Engineer: The target is a PepSY domain-containing protein from Pseudomonadota.

Target sequence: MHKTKTLLLTGILSLFSTAAFASPVPSEIYKPIGARTVKAHHQGSGEFEYEADLPSKRISIPSLAEKVIAYARSHGFQIVESKIKHDDADLKFKRGNQELDVSIEDKGHRIEYKADLDLDNH

Starting nanobody, with both chains numbered sequentially: QVQLVESGGGLVQPGGSLRLSCAASGFTFGFYEMIWVRQAPGKGPEWIAYIKGRRTVIRDDSTKGRFTISRDNAKNTLYLQMTSLKPEDTALYYCARGNHIRGKIDYRGPGTQVTVSS

Here is the predicted structure of the unmutated complex.
Amino acid sequence: MHKTKTLLLTGILSLFSTAAFASPVPSEIYKPIGARTVKAHHQGSGEFEYEADLPSKRISIPSLAEKVIAYARSHGFQIVESKIKHDDADLKFKRGNQELDVSIEDKGHRIEYKADLDLDNH
Amino acid sequence: QVQLVESGGGLVQPGGSLRLSCAASGFTFGFYEMIWVRQAPGKGPEWIAYIKGRRTVIRDDSTKGRFTISRDNAKNTLYLQMTSLKPEDTALYYCARGNHIRGKIDYRGPGTQVTVSS
């Protein structure tokens, strides 16, 4: 485990709320409410993988896909492919040379939510 | 509608080089990960190389350092540069459109034969 941003806290703990900590999941990736994170890590230069599970009854896949699309658009992404079914969805977005891929799949007892953000895709 | 068409295979002597090409159509090529796969006679398919954007992965062991994957998004073309070819590289080589998130191949081409023999 590398040193985290805790070094930014070595001074004064009591009086300043600072934004010194970066989110482990990039803000471009929609995180469904109530999702349990399974994987969240960088994959080399500019690429981030996020995987989470949701209870299967929490939200329909089409509704979740619509939220993902709206969220991605609010971050400047344009949708380039959308396949939405009752039990799965594949979404691809671009923002300049950057890419965001999202996969949603009903696994029966859970919904599997996966995102791959590539901020350095040429 | 999706089409992948490989070319550049052939007969080559051990130690030789070949450059395989895969012409893609029917989808927005630059937004998809692409894979080279090979299948030797009597064997199952074996992925060789993967490219997404500018990130590349070559399967280690027998091909590392000898094979290079690249792409030209303006030409909708995927490449596999092979050097120091060995008889065990003899196989049908095909390109495939991958789905990294789902860990599968969506579409593949018919392949191009590479035969490495004296």

Analyst: All structures and binding outcomes here are computed estimates, and none has been measured.

Engineer: What does I101->L do in the binder's CDR3?

Analyst: The starting design has no reliable pose, so I101 has no assignable partners. The candidate scores about level, and the parent stays. L101 is modelled against target D101, S103, K114 and D116, with a backbone hydrogen bond to K114. These contacts don't explain why nothing is gained.

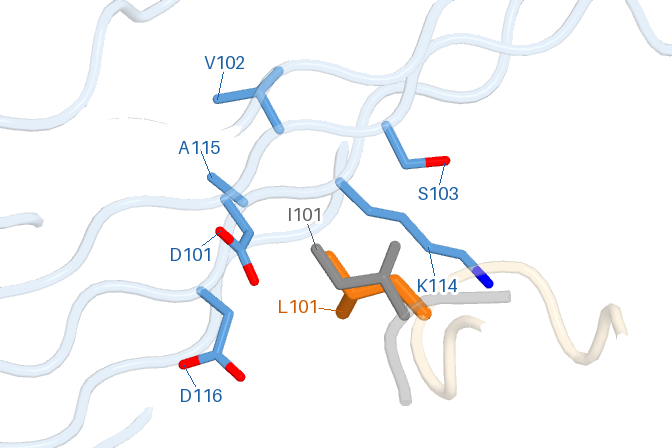
Binder I101->L beside target D101, S103, K114 and D116, with the old side chain gray, the new one orange and target residues blue. Only one of the repeated predictions is pictured each time, with dashes for its possible hydrogen bonds; the description keeps to bonds found in a majority of the models.

Engineer: And G53->R in CDR2, where the glycine likewise has no defined contacts?

Analyst: Predicted affinity increases, and this becomes the parent. R53 forms salt bridges with target E99 and D101, rests against K92 and E99, and hydrogen-bonds to the F93 backbone, while its own backbone bonds to E99. A long, positive side chain probably anchors the loop on this acidic strand.

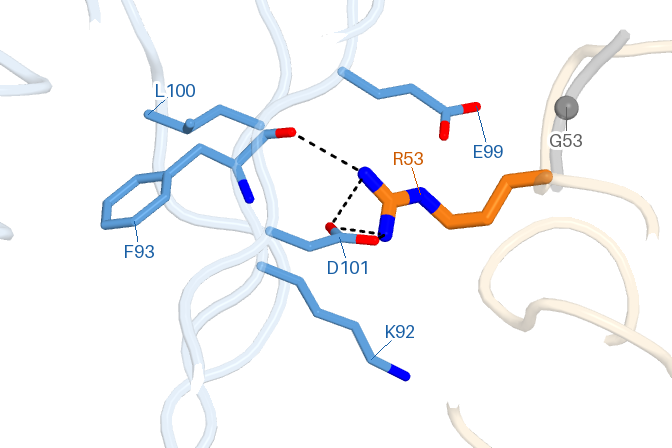
G53->R near target K92, F93, E99 and D101, with the old binder overlaid on the new pose.

Engineer: What about I101->T with R102->N in CDR3?

Analyst: Binder I101 now lies against target D101, S103, K114 and D116, while binder R102 pairs with target D88 and E105. The candidate comes out far behind in the prediction. No dependable pose remains. Reduced nonpolar surface, lost charge or both could be responsible.

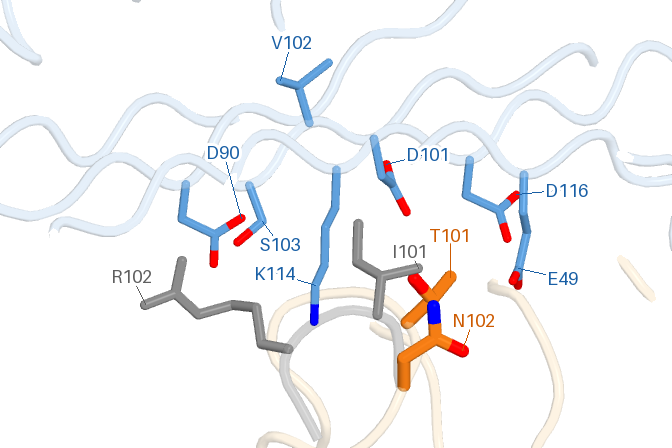
I101->T and R102->N placed on the parent's pose, near target D90, D101, S103 and K114.

Engineer: How does R53->N fare, given that arginine's bridges to target E99 and D101?

Analyst: It is inferior by the score. N53 only grazes target D118, the pose moves, and binder K52 and R54 lose bonds to target E99. Asparagine seems to lack the reach and charge that hold CDR2 in place.

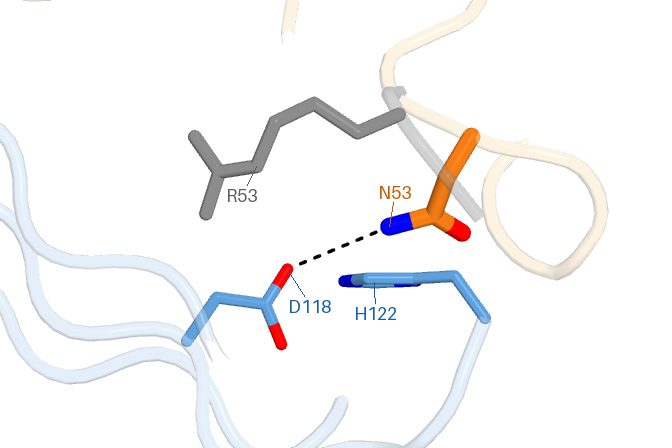
R53->N near target D118 and H122, with the old binder overlaid on the new pose.

Engineer: Suppose F31->W and Y32->F in CDR1 join K52->R in CDR2.

Analyst: In the parent, F31 touches target V80, Y32 hydrogen-bonds to target E81, and K52 bridges to target E99, D101 and D116. Predicted affinity decreases. In a shifted pose, W31 meets target V80 and K94, F32 meets E81 and K92, and R52 adds a bridge to E47. Binder R53 loses its bonds to target F93 and D101, but the contacts alone don't identify which replacement is costly.

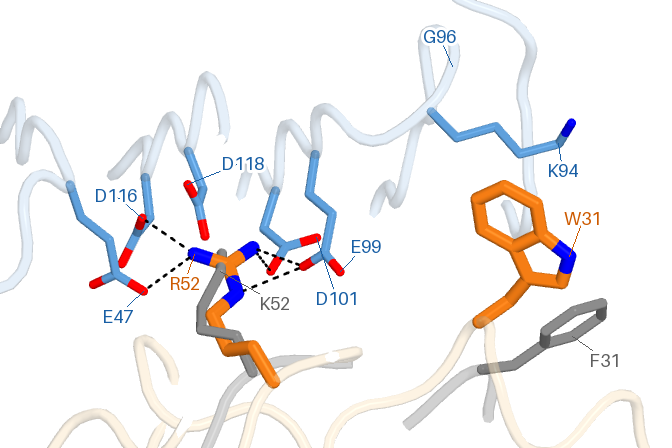
K52->R and F31->W among target E47, K94, E99, D101 and D116.

Engineer: What happens with R53->G, R54->N and G103->P?

Analyst: Binder R53 holds target E99 and D101, its neighbour R54 lies against N97 and E99, and G103 in CDR3 has no lasting partner. This candidate is greatly inferior by the score and cannot be placed reliably. Removing R53 is a plausible cause, though N54 or a proline constraining CDR3 may contribute.

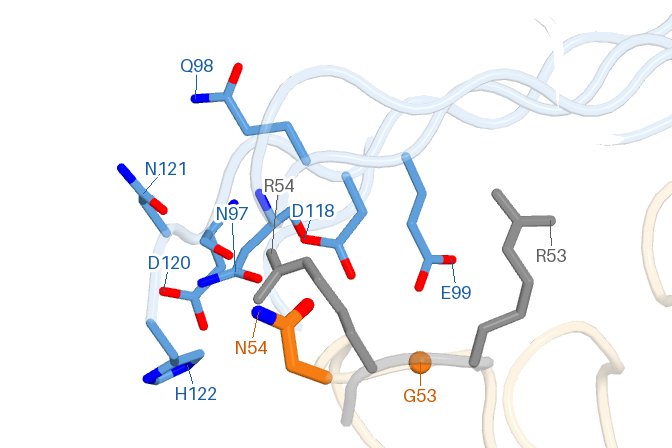
R54->N and R53->G placed on the parent's pose, near target N97, E99, D118 and D120.

Engineer: And Y50->N, R54->H and R102->K together?

Analyst: Y50 in CDR2 hydrogen-bonds to target E47, R54 touches target N97 and E99, and R102 bridges to target D88 and E105. The combination comes out behind in the prediction. The pose shifts, and N50 makes no stable contact. H54 gains hydrogen bonds to target E99 and D118, while K102 keeps the D88 bridge but not the E105 one. The losses may outweigh the gains, though no single replacement can be blamed.

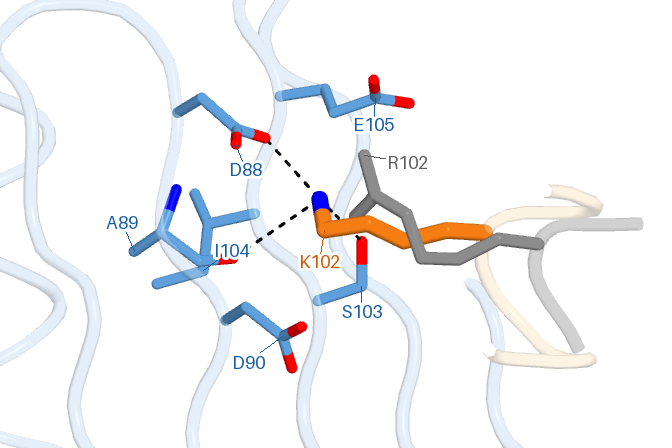
R102->K near target D88, D90, S103 and E105, with the old binder overlaid on the new pose.

Engineer: What does K52->R do alongside R54->G?

Analyst: Binder K52 pairs with target E99, D101 and D116, and R54 leans on target N97 and E99. Predicted affinity is essentially unchanged, so the parent stays. R52 bridges to target E47 and D116, G54 loses contact, and the shifted pose brings binder F31 against target K92 and K94. Gains in CDR1 may offset losses in CDR2.

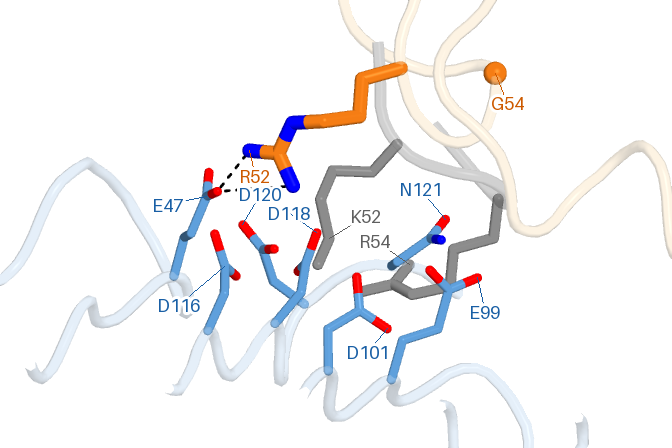
K52->R and R54->G among target E47, E99, D101 and D116.

Engineer: How about Y32->E with I101->Y?

Analyst: Binder Y32 bonds to target E81, and I101 lies across the strands carrying target D101 and K114. The candidate is inferior by the score, with no trustworthy pose. Glutamate may be repelled by target E81, and tyrosine may be too bulky for the isoleucine's place; the effects can't be separated.

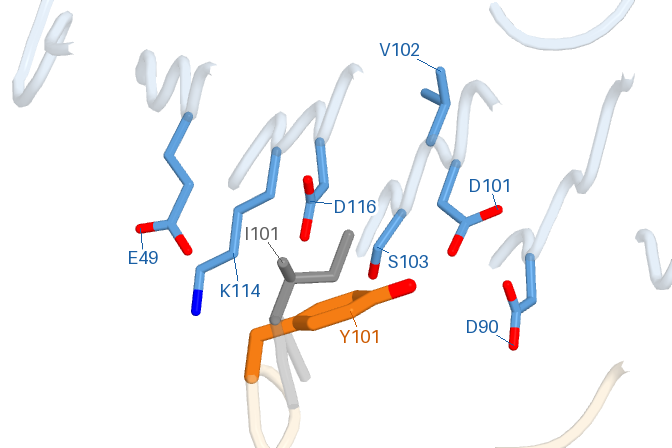
I101->Y beside target D101, S103, K114 and D116.

Engineer: What about R53->G with R54->K, where both arginines contact target E99?

Analyst: Predicted affinity decreases. The binder moves, leaving K54 against target H122 and G53 just brushing it, while binder K52 loses its bridge to target E99. A positive charge at 54 apparently cannot stand in for R53.

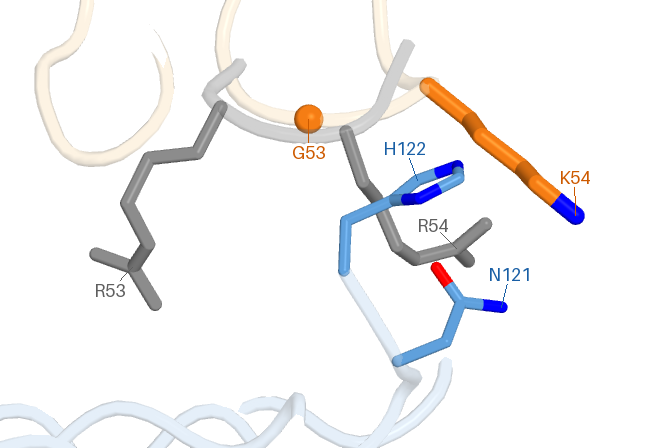
R54->K and R53->G near target N121 and H122, with the old binder overlaid on the new pose.

Engineer: And F31->M with I101->W?

Analyst: Binder F31 rests on target V80, and I101 on target D101, S103, K114 and D116. The prediction puts this candidate far behind, without a settled pose. Tryptophan could crowd CDR3 off the strands, although losing the ring at 31 may also matter.

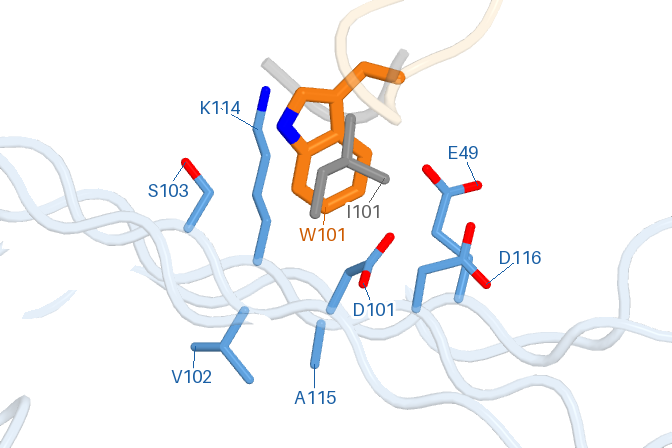
I101->W beside target D101, S103, K114 and D116.

Engineer: What follows from R53->G with N99->E?

Analyst: Binder R53 bridges to target E99 and D101, whereas N99 in CDR3 scarcely reaches target D90. Predicted affinity decreases sharply, and no convincing pose emerges. Removing a positive charge while adding a negative one probably suits this acidic face poorly.

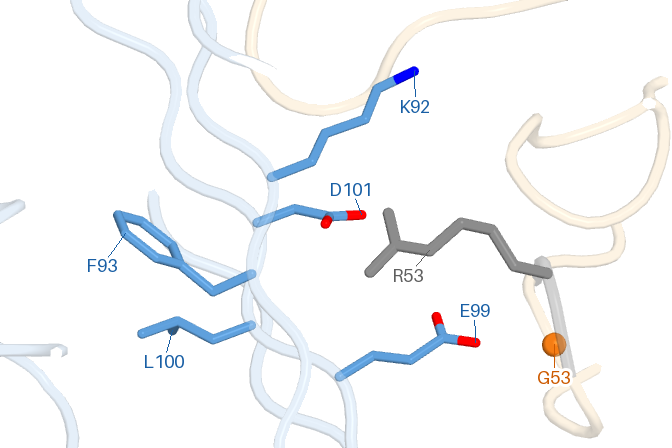
R53->G placed on the parent's pose, near target K92, F93, E99 and D101.

Engineer: What about Y32->F with K52->R?

Analyst: Binder Y32 hydrogen-bonds to target E81, and K52 pairs with target E99, D101 and D116. This candidate is superior by the score, so both replacements join R53 in the parent. The pose shifts: F32 sits against target V80, E81 and K92, and R52 bridges to target E47. Binder F31 gains packing against target K94 and E99 and a backbone hydrogen bond to K92. Better seating of CDR1 may explain the gain. The earlier candidate with this pair also carried F31->W, so tryptophan appears to be the liability in that setting.

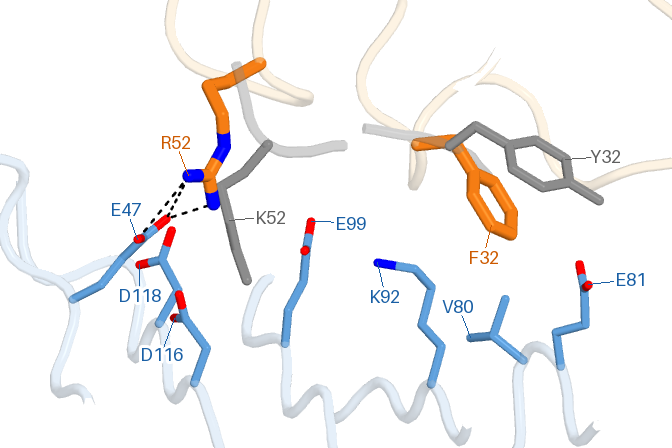
K52->R and Y32->F among target E47, V80, E81 and K92.

Engineer: How do R52->S, I101->V and D106->N affect that parent?

Analyst: Binder R52 pairs with target E47, I101 touches target D101, V102, K114 and A115, and D106 in CDR3 skims target K83. The candidate comes out far behind in the prediction, and its placement is uncertain. A lost salt bridge and reduced packing are plausible causes, but none of the replacements is isolated.

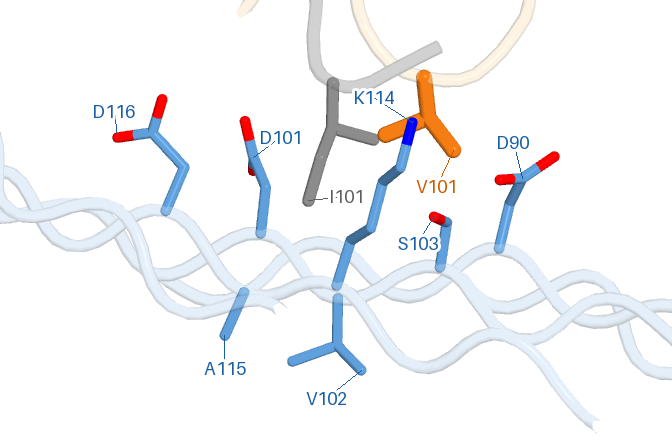
I101->V placed on the parent's pose, near target D101, V102, K114 and A115.

Engineer: And I101->L with R102->K?

Analyst: Binder I101 covers that same patch, while R102 bridges to target D88, D90 and E105. Predicted affinity increases, and both are carried forward. L101 extends the packing to target S103 and D116 and makes a backbone hydrogen bond to K114. K102 keeps the bridges to target D88 and D90 and hydrogen-bonds to S103. Elsewhere, binder R52 and R54 gain bridges to target D116 and D120, respectively. The pair probably refines the fit while preserving the chemistry. Neither earns sole credit, since leucine alone is neutral in the starting design and lysine is never tried alone.

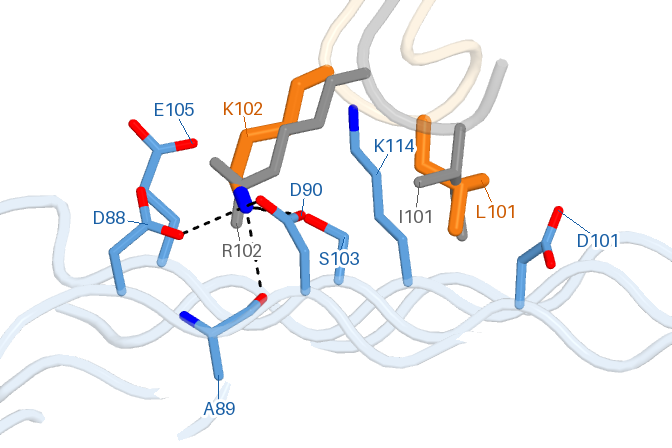
R102->K and I101->L among target D88, D90, D101, S103 and K114.

Engineer: What do F29->L, F31->W and R54->K do?

Analyst: F29 in CDR1 has no persistent target contact, F31 meets target K92, K94 and E99, and R54 bridges to target D118 and D120. The candidate comes out ahead in the prediction and becomes the parent. L29 still lacks a partner, W31 keeps the phenylalanine's contacts and adds target loop residue N97, and K54 retains only the D120 bridge. The larger ring may suit this pose, where position 31 no longer rests on target V80, but its contribution isn't isolated.

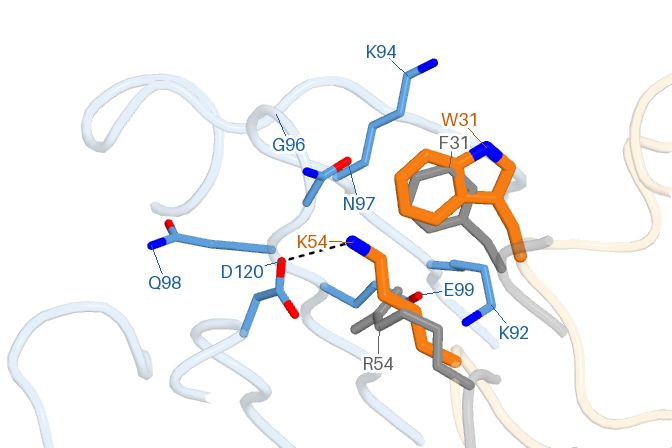
F31->W and R54->K among target K92, K94, N97, E99 and D120.

Engineer: What about L101->E, where the leucine touches target D101, V102, S103 and K114?

Analyst: It is far inferior by the score, and no credible pose remains. Glutamate likely sacrifices nonpolar packing while putting negative charge beside target D101 and D116.

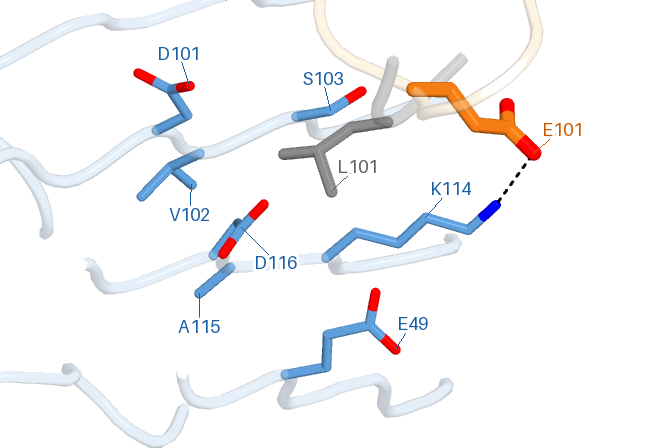
L101->E beside target D101, S103, K114 and D116.

Engineer: Which design is best overall?

Analyst: The one carrying F29->L, F31->W, Y32->F, K52->R, G53->R, R54->K, I101->L and R102->K. It comes out far ahead of the start in the prediction, with a confidently modelled interface.

Final sequence: QVQLVESGGGLVQPGGSLRLSCAASGFTLGWFEMIWVRQAPGKGPEWIAYIRRKRTVIRDDSTKGRFTISRDNAKNTLYLQMTSLKPEDTALYYCARGNHLKGKIDYRGPGTQVTVSS

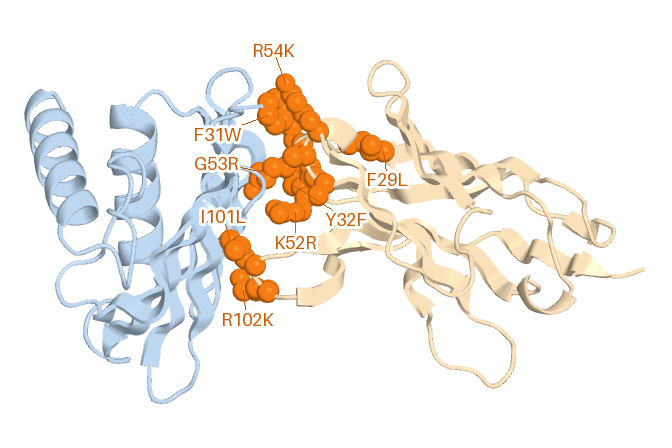
The whole final complex, with the target pale blue, the binder pale orange and side chains that differ from the start as orange spheres.

Engineer: What does this target want from a binder?

Analyst: The predictions favor positive side chains facing its acidic strands. Arginine at binder 53 has the clearest support, and in the final model it reaches target E47, E99, D101, D116 and D118. Around it, binder R52 pairs with target E47 and D116, and K54 with target D120. In CDR3, K102 pairs with target D88 and D90, and the unvaried R97 with target E81.

They also favor a medium-sized aliphatic residue at binder 101, leucine or isoleucine, lying across the strands. In CDR1 they favor aromatic packing: phenylalanine at 32 against target V80, E81 and K92, and phenylalanine or tryptophan at 31, depending on the surrounding sequence.

They argue most directly against short, uncharged residues at binder 53 and glutamate at 101. Smaller or aromatic residues at 101, acids at 32 or 99, and loss of charge at 52 or 102 also look best avoided, though that evidence comes only from combined replacements.